Design review of a minibinder against glutathione S-transferase

This site on a flowering-plant glutathione S-transferase posed a problem of mixed chemistry. A binder had to cover a broad nonpolar surface, rich in leucine and isoleucine and spread over several helices, while accommodating charged side chains and the polar backbone of nearby loops. Nothing was measured in a lab; every structure and every effect described here was computed.

Target sequence: MGDDEEVKVFGMWASPYGRRVELALKLKGIPYEYIEEDLSNKSALLIKHNPVHQKIPVLVHNGKSIPESLVILEYIDETWRNNPILLSQDPYDRAMARFWAKFIDEKILSTTRKVSFTTGKEQEHAIEEVTEQLKLLENEVKGKA

Starting binder, 67 residues: MSGSNWYRLIKILLYALLEIVTSPESNLSPEQKAKLKALLERIMKSIEEAMEAFERRRRRRRRRRRQ

Structure prediction before any mutation:
């Protein structure tokens, strides 16, 4: 095993951003070491590997640190090109997938946090909002069949 | 062609959302969790069906070019 790859993921158990990275590596069949972070007491290793944002997730691949979950996902897809692929090579399909990924991160995730961590009237409105947001995505996907 | 491609990237992002929605830490009632879970699972299934349809068309085009 002279050329074994080092793959480490700094994450947090409740973070969808870290979970995405793990799912992508598992889908690709890439073994990795998972390092759990306490976001209230970030480790020196996390700060070393992501000094700019000091946030999870971070992928460390052969000593090279890559932050930001969507950046990491594209890196994984480009680094391990065997099936299954995450993102098409067609420029238009790539653009649309990135658009909807941004929509998920900027709209759906924000609303989902309100759904999960508020109560009463505020939660009820958030449930209606996230349902509408998800239906927009559903309509797009169904137009692709 | 390009309009028929939904990719595993979006499915991965939705699965992570599903984990949030179904988490014990969520303030959602079991009924609300079930409803949102069903919607997310329906979308992910539609993505999978679109990917399978794309692969069938790609295989047919490969066979025609070889002939």
């Amino acid at each position: 095993m002279g050329d074994d790859e080092e793959v480490k993921v700094f994450g947090m158990w409740a973070s969808p951003y870290g979970r995405r990275v793990e799912l992508a590596l598992k889908l690709k069949g890439i073994p990795y070491e998972y390092i759990e972070e306490d976001l209230s007491n970030k480790s020196a290793l996390l700060i070393k590997h992501n000094p700019v944002h000091q946030k999870i997730p971070v992928l460390v691949h052969n000593g090279k640190s890559i932050p930001e979950s969507l950046v990491i996902l594209e890196y994984i897809d480009e680094t391990w090109r065997n099936n299954p692929i995450l993102l098409s090579q067609d420029p238009y399909d790539r653009a649309m997938a990135r658009f909807w990924a941004k929509f998920i991160d900027e709209k759906i995730l924000s609303t989902t946090r309100k759904v999960s961590f508020t109560t009463g009237k505020e939660q009820e409105h958030a449930i209606e909002e996230v349902t509408e947001q998800l239906k927009l995505l559903e309509n797009e996907v169904k137009g692709k069949a | 062609m390009s309009g028929s491609n939904w990719y595993r990237l979006i499915k991965i992002l939705l699965y992570a959302l599903l984990e949030i929605v179904t988490s014990p830490e969520s303030n959602l009632s079991p009924e609300q969790k079930a409803k949102l879970k069903a919607l997310l699972e329906r979308i992910m299934k539609s993505i999978e069906e679109a990917m399978e349809a794309f692969e069938r068309r790609r295989r047919r085009r490969r066979r025609r070019r070889r002939q």

The binder met the target with two helices and the loop between them. Its first helix laid I10, I12, L13 and L17 against target residues including L23, I104 and I108, and its E19 formed a salt bridge with target R19. The loop ran along target V115 to T119. On the second helix, binder L39, L40 and I43 gathered around target L134, and binder R42 paired with target E138. Each step was compared with the parent sequence, meaning the best design up to that point.

Relative to the starting sequence, A16P with L17I strengthened the predicted association with the target. In the first helix, binder A16 had touched only target P16, whereas the proline also reached target R19 and L23. The isoleucine kept the leucine's contacts with target I108, L109 and T112, and binder L14 gained target I104. Proline usually strains a helix, but its ring may have filled space that alanine left open, although the two mutations were not tested apart. Both were carried forward.

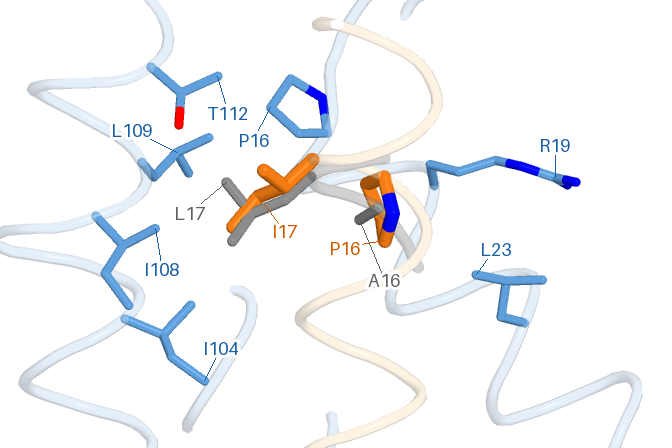
Binder L17I and A16P are shown with target P16, R19, L23, I108, L109 and T112, with old side chains gray, new ones orange and target residues blue. Throughout, dashed lines are the polar contacts of just the one model drawn; the text goes by what most predictions agree on, which may be fewer bonds.

The L40I and S46T variant was expected to bind on par with the parent sequence. In the second helix, binder I40 lay against target L134 just as the leucine had. Binder S46 had only grazed target V141, and threonine, with its extra methyl group, settled against both V141 and K142. That added contact brought no evident benefit, and the pair was set aside.

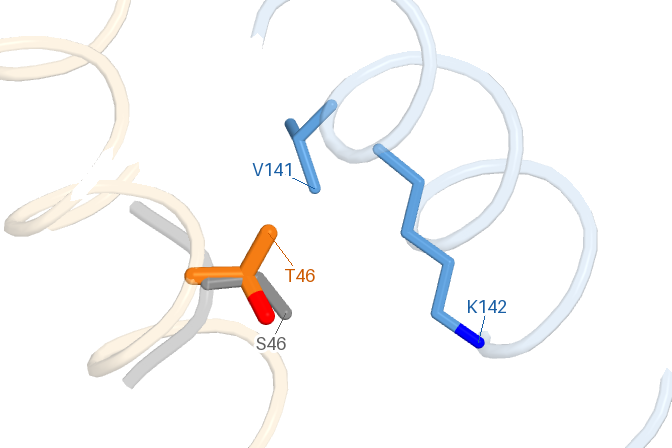
Binder S46T is shown beside target V141 and K142.

The short version for S2H with N27L was no predicted change in binding. Binder position 2 found no lasting partner as either residue. In the loop, the leucine gave up the asparagine's hydrogen bond to the backbone of target T118 but added packing against target F117 and T118, while the main-chain hydrogen bond to target S116 survived. The exchange may have been roughly even, and neither mutation was kept.

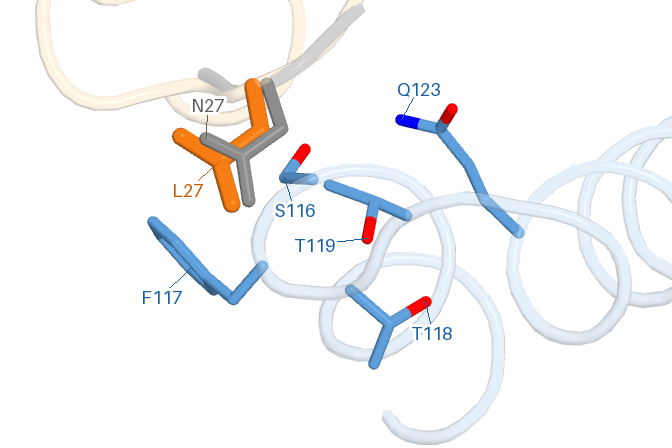
Binder N27L is shown with target S116, F117, T118, T119 and Q123.

When it came to M1N with S26N, modelled binding stayed where it was. Binder M1 had made no steady contact, and the asparagine merely brushed target D90. At binder position 26, one small polar residue replaced another against target S116. The interface chemistry hardly changed, and the parent sequence stood.

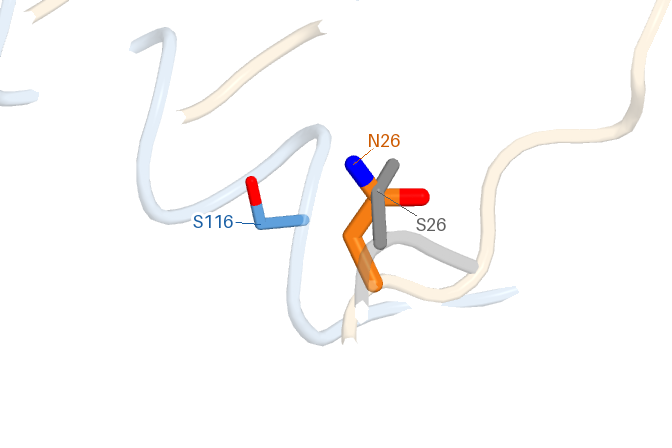
Binder S26N is shown next to target S116.

Compared with the parent sequence, L9K with Y15R did not alter the predicted association. Binder L9 had rested on target L73, L86 and L87. The lysine retained L86, with a main-chain hydrogen bond to it, and formed a salt bridge with target E74, which perhaps offset the lost nonpolar contact. Binder R15 leaned on target L23 as the tyrosine had. Neither mutation was adopted.

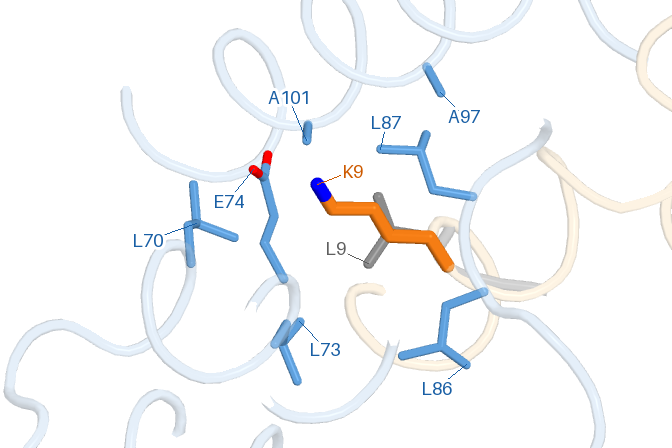
Binder L9K is shown among target L73, E74, L86 and L87.

The variant carrying N5A, W6P, I10M and I20M was predicted to bind about as well as the parent sequence, which was retained. Binder position 5 let go of target I85, and position 6 moved from target D93, A97 and W100 to L86 and L87. Binder M10 preserved the contacts with target W100, I104 and L137. The longer M20 kept target P16 and T112 and added L109, R113, S116 and F117, so gains and losses may have cancelled.

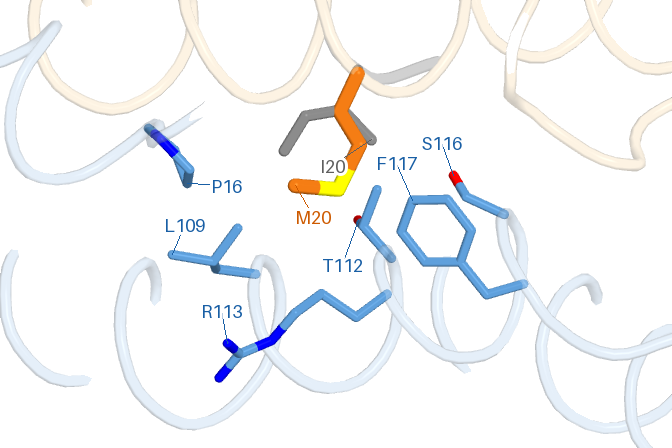
Binder I20M is shown with target P16, L109, T112, R113, S116 and F117.

In short, Y7M, L14W, L28S and Q32W gave much worse predicted binding and were dropped. Binder L28 had covered target V115 and I127, whereas serine offered only a hydrogen bond to the V115 backbone. Binder position 14 traded target I104 for L134 while keeping L137, position 7 lost target K144, and position 32 stayed on target I127. Lost nonpolar cover at the loop and crowding by tryptophan were both plausible causes, but they could not be separated.

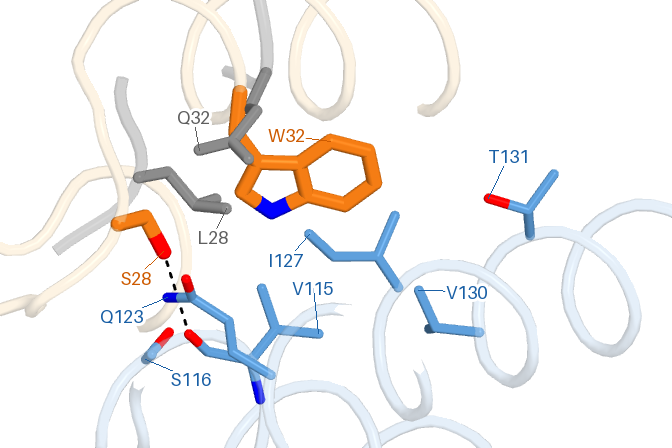
Binder L28S and Q32W are shown with target V115, S116, Q123 and I127.

With Y15Q, V21S, R42M and I43E, computed binding got far worse. Binder M42 lost the arginine's salt bridge to target E138. Binder I43 had fitted against target L134, L137 and E138, but glutamate packed only against L134 and brought its negative charge near E138. Replacing attraction with repulsion beside a nonpolar patch probably contributed. Binder Q15 still met target L23, while S21 lost the valine's faint contact with target T112 and S116. None of these went forward.

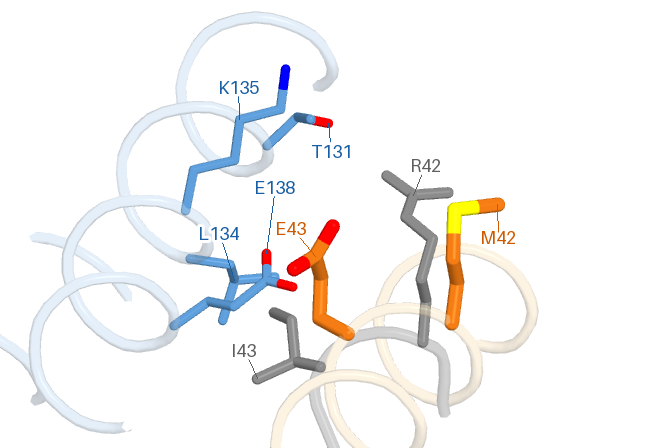
Binder I43E and R42M are shown with target T131, L134, K135 and E138, with the old binder laid onto the new pose.

Relative to the parent sequence, I10M with N27L left the modelled association unchanged, and the pair was not kept. Binder M10 held on to target W100 but exchanged I104 and L137 for A101. Binder L27 again lay along target F117 to T119 in place of the asparagine's side-chain hydrogen bond. A flexible nonpolar residue seemed acceptable at position 10 even when its partners shifted.

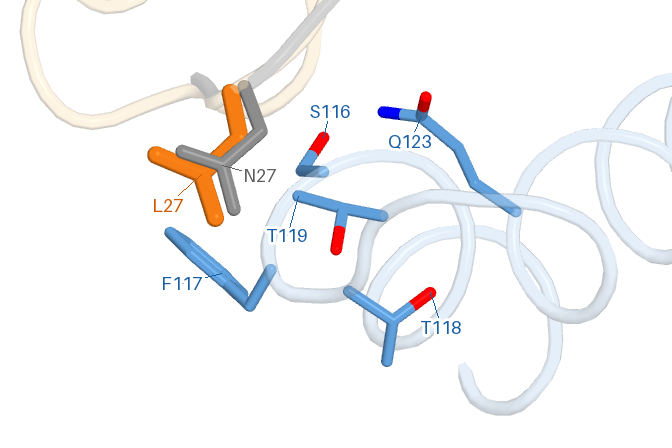
Binder N27L is shown alongside target S116 to T119 and Q123.

The I17Y, E25W, S26H and I47L variant was expected to bind far more weakly than the parent sequence and was discarded. Binder Y17 kept target I108, L109 and T112 and added a hydrogen bond to T112, but binder I20 lost that same threonine, suggesting that the larger ring disturbed the local fit. Binder W25 lay against target T112, V115 and S116 and hydrogen-bonded to S116, where the glutamate had made only glancing contact. Binder H26 lost target S116, and L47 stayed on target V141. The new hydrogen bonds did not rescue the combination.

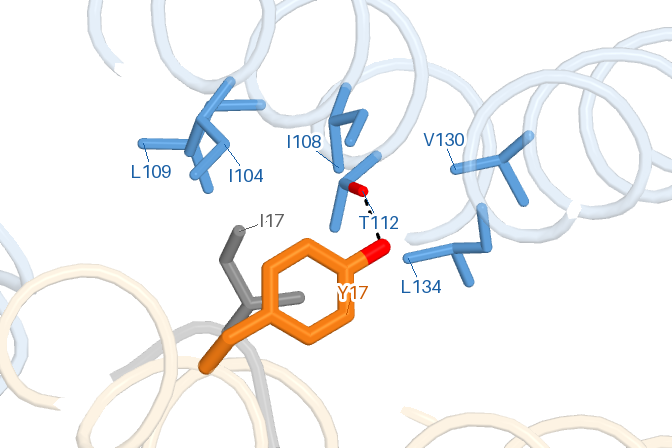
Binder I17Y is shown among target I104, I108, L109 and T112.

For M1H with W6P, the prediction in brief was no change. Binder position 1 remained free of the target. Proline gave up the tryptophan's packing against target D93, A97 and W100 and only skimmed L86 to S88, while binder Y7 gained a hydrogen bond to target E140. The large ring appeared dispensable in this setting, and the parent sequence stayed.

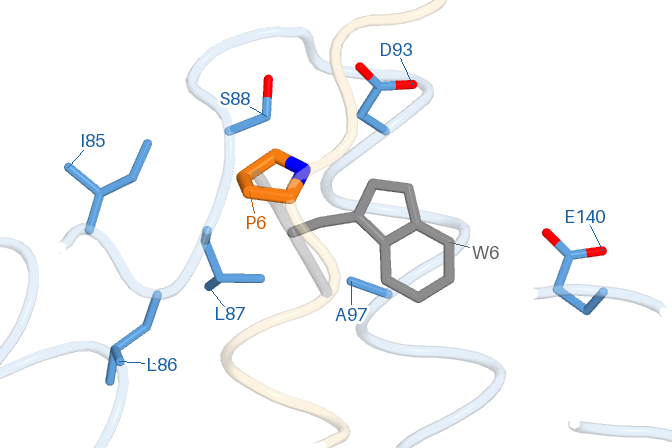
Binder W6P is shown with target L86, L87, S88, D93, A97 and E140.

As for W6P, E25A, N27L and I43V, predicted binding held level, and none was retained. Binder P6 again made only light contact, position 25 remained marginal as alanine, and L27 spread along target S116 to T119. Binder V43 lost target L134 but kept L137 and E138. Set beside the earlier glutamate, this suggested that position 43 could tolerate a smaller side chain if it stayed nonpolar.

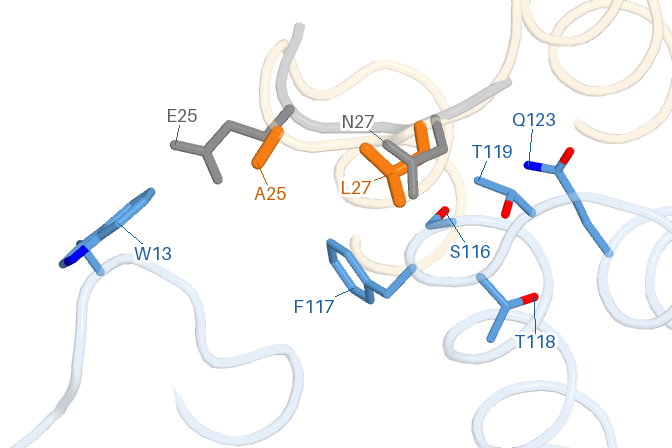
Binder N27L and E25A are shown with target W13 and S116 to T119.

Against the parent sequence, S4N, I10W, N27V and I47Y weakened the computed association and were rejected. Binder V27 kept the main-chain bond to target S116 but packed only against F117 and lost the hydrogen bond to T118. Binder N4 lost a faint touch on target D93. Binder W10 still met target W100, I104 and L137, and Y47 still met target V141. Aromatic bulk or the valine's short reach may have mattered, but the contacts did not identify a cause.

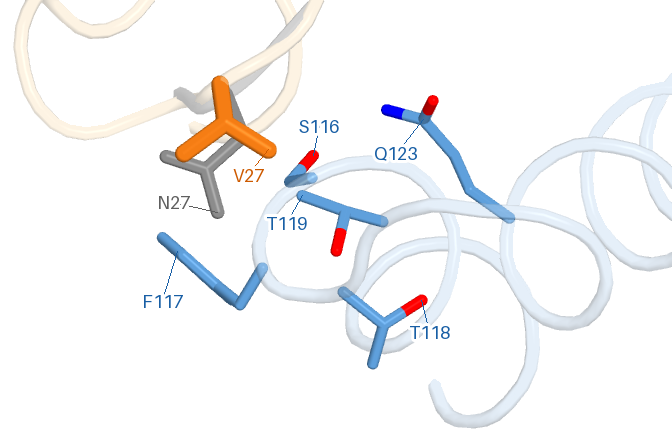
Binder N27V is shown beside target S116, F117, T118 and T119.

The R8M and N27Y variant was predicted to match the parent sequence in binding and did not replace it. Binder M8 kept target P84 and L86 but lost target L27 and the arginine's hydrogen bond to the I85 backbone. Binder Y27 covered target S116 to T119 much as leucine had, with the main-chain bond intact, so this loop position apparently had room for a ring.

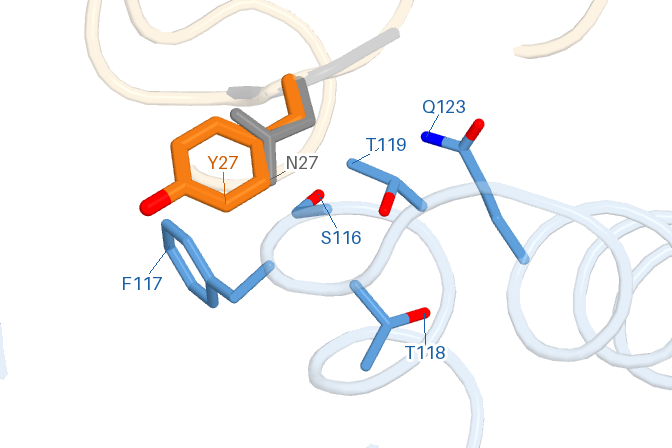
Binder N27Y is shown with target S116 to T119 and Q123.

The short version for S2H, N5A, N27L and S46T was better predicted binding. Binder H2 hydrogen-bonded to target E140, where serine had found no partner, and A5 extended the asparagine's contact with target I85 to L86 and L87. Binder L27 lay along target S116 to T119, and T46 met target V141 and K142. Each mutation had appeared before in a neutral step, so the gain probably depended on the combination, perhaps through a reseated N-terminus. All four joined the parent sequence.

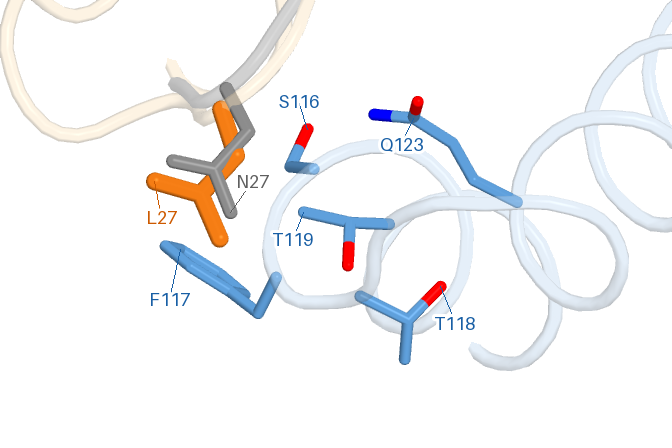
Binder N27L is shown next to target S116, F117, T118 and T119.

When it came to L9H, L14I, L28F and T46I, modelled binding got worse than that of the updated parent sequence, which was kept. Binder H9 added target L87 to A97 but put a polar ring in nonpolar surroundings. Binder I14 added target I104 to L137, while binder I10 lost I104. Binder F28 kept target V115 but lost I127, and I46 retained the threonine's partners. Losing I127 echoed the L28S variant, although position 14 changed in both steps and the cause remained open.

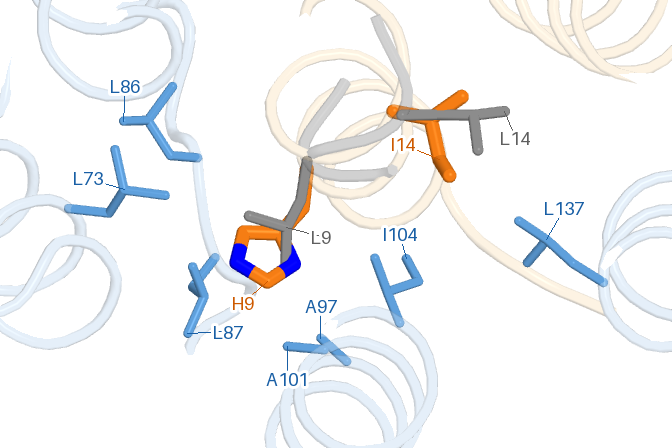
Binder L9H and L14I are shown with target L87, A97, I104 and L137.

Relative to the parent sequence, Y7G, L13Q, I17Y and E25Y greatly weakened the predicted association and were not kept. Glycine removed binder Y7's packing against target V141 and its hydrogen bond to that residue's backbone. Binder Q13 kept the leucine's partners and hydrogen-bonded to target R20, but placed an amide against nonpolar A101 and I104. Binder Y17 retained only target L109, losing I108 and T112, while Y25 firmed up a faint contact with target W13. Poorer nonpolar packing along the first helix was a reasonable inference.

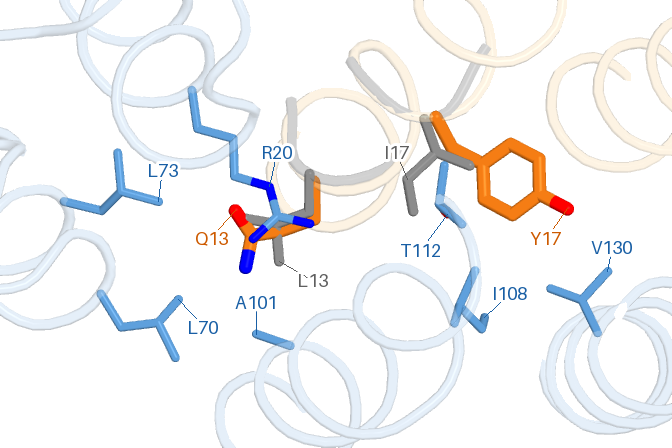
Binder L13Q and I17Y are shown with target R20, A101, I108 and T112.

The best design overall carried S2H, N5A, A16P, L17I, N27L and S46T. It was predicted to bind better than the start, and its interface was modelled with confidence.

Final sequence: MHGSAWYRLIKILLYPILEIVTSPESLLSPEQKAKLKALLERIMKTIEEAMEAFERRRRRRRRRRRQ

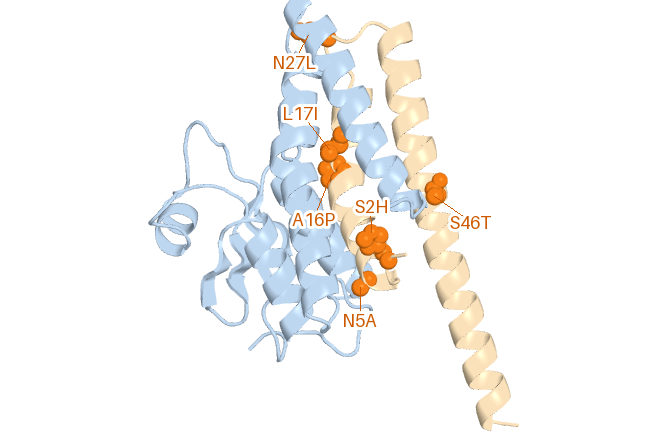
The whole final complex is shown with the target pale blue, the binder pale orange and the side chains that differ from the start as orange spheres.

Taken together, the predictions favored an aliphatic core on the binder's first helix: I10, L13 and L14 over target A101, I104 and L137, I12 against target L23 and A24, and the pairing of proline at 16 with isoleucine at 17. In the loop, the favored binder had a main-chain hydrogen bond from position 27 to target S116, with leucine there covering F117 to T119, and another leucine at 28 spanning target V115 and I127. Its second helix kept nonpolar side chains at 39, 40, 43 and 47 against target L134 and V141. Around this core, binder E19 and R42 complemented target R19 and E138, and H2, A5 and T46 helped as a set with L27.

The predictions disfavored combinations that put large aromatics at binder positions 10, 14 or 17, a polar residue at 13, serine or phenylalanine at 28, or an acid at 43 alongside the loss of R42. Those mutations always came with others, so each was a caution more than a rule. Extra contacts alone often changed nothing, and the designs with the best predicted binding kept a compact nonpolar core with matched charges at its edge.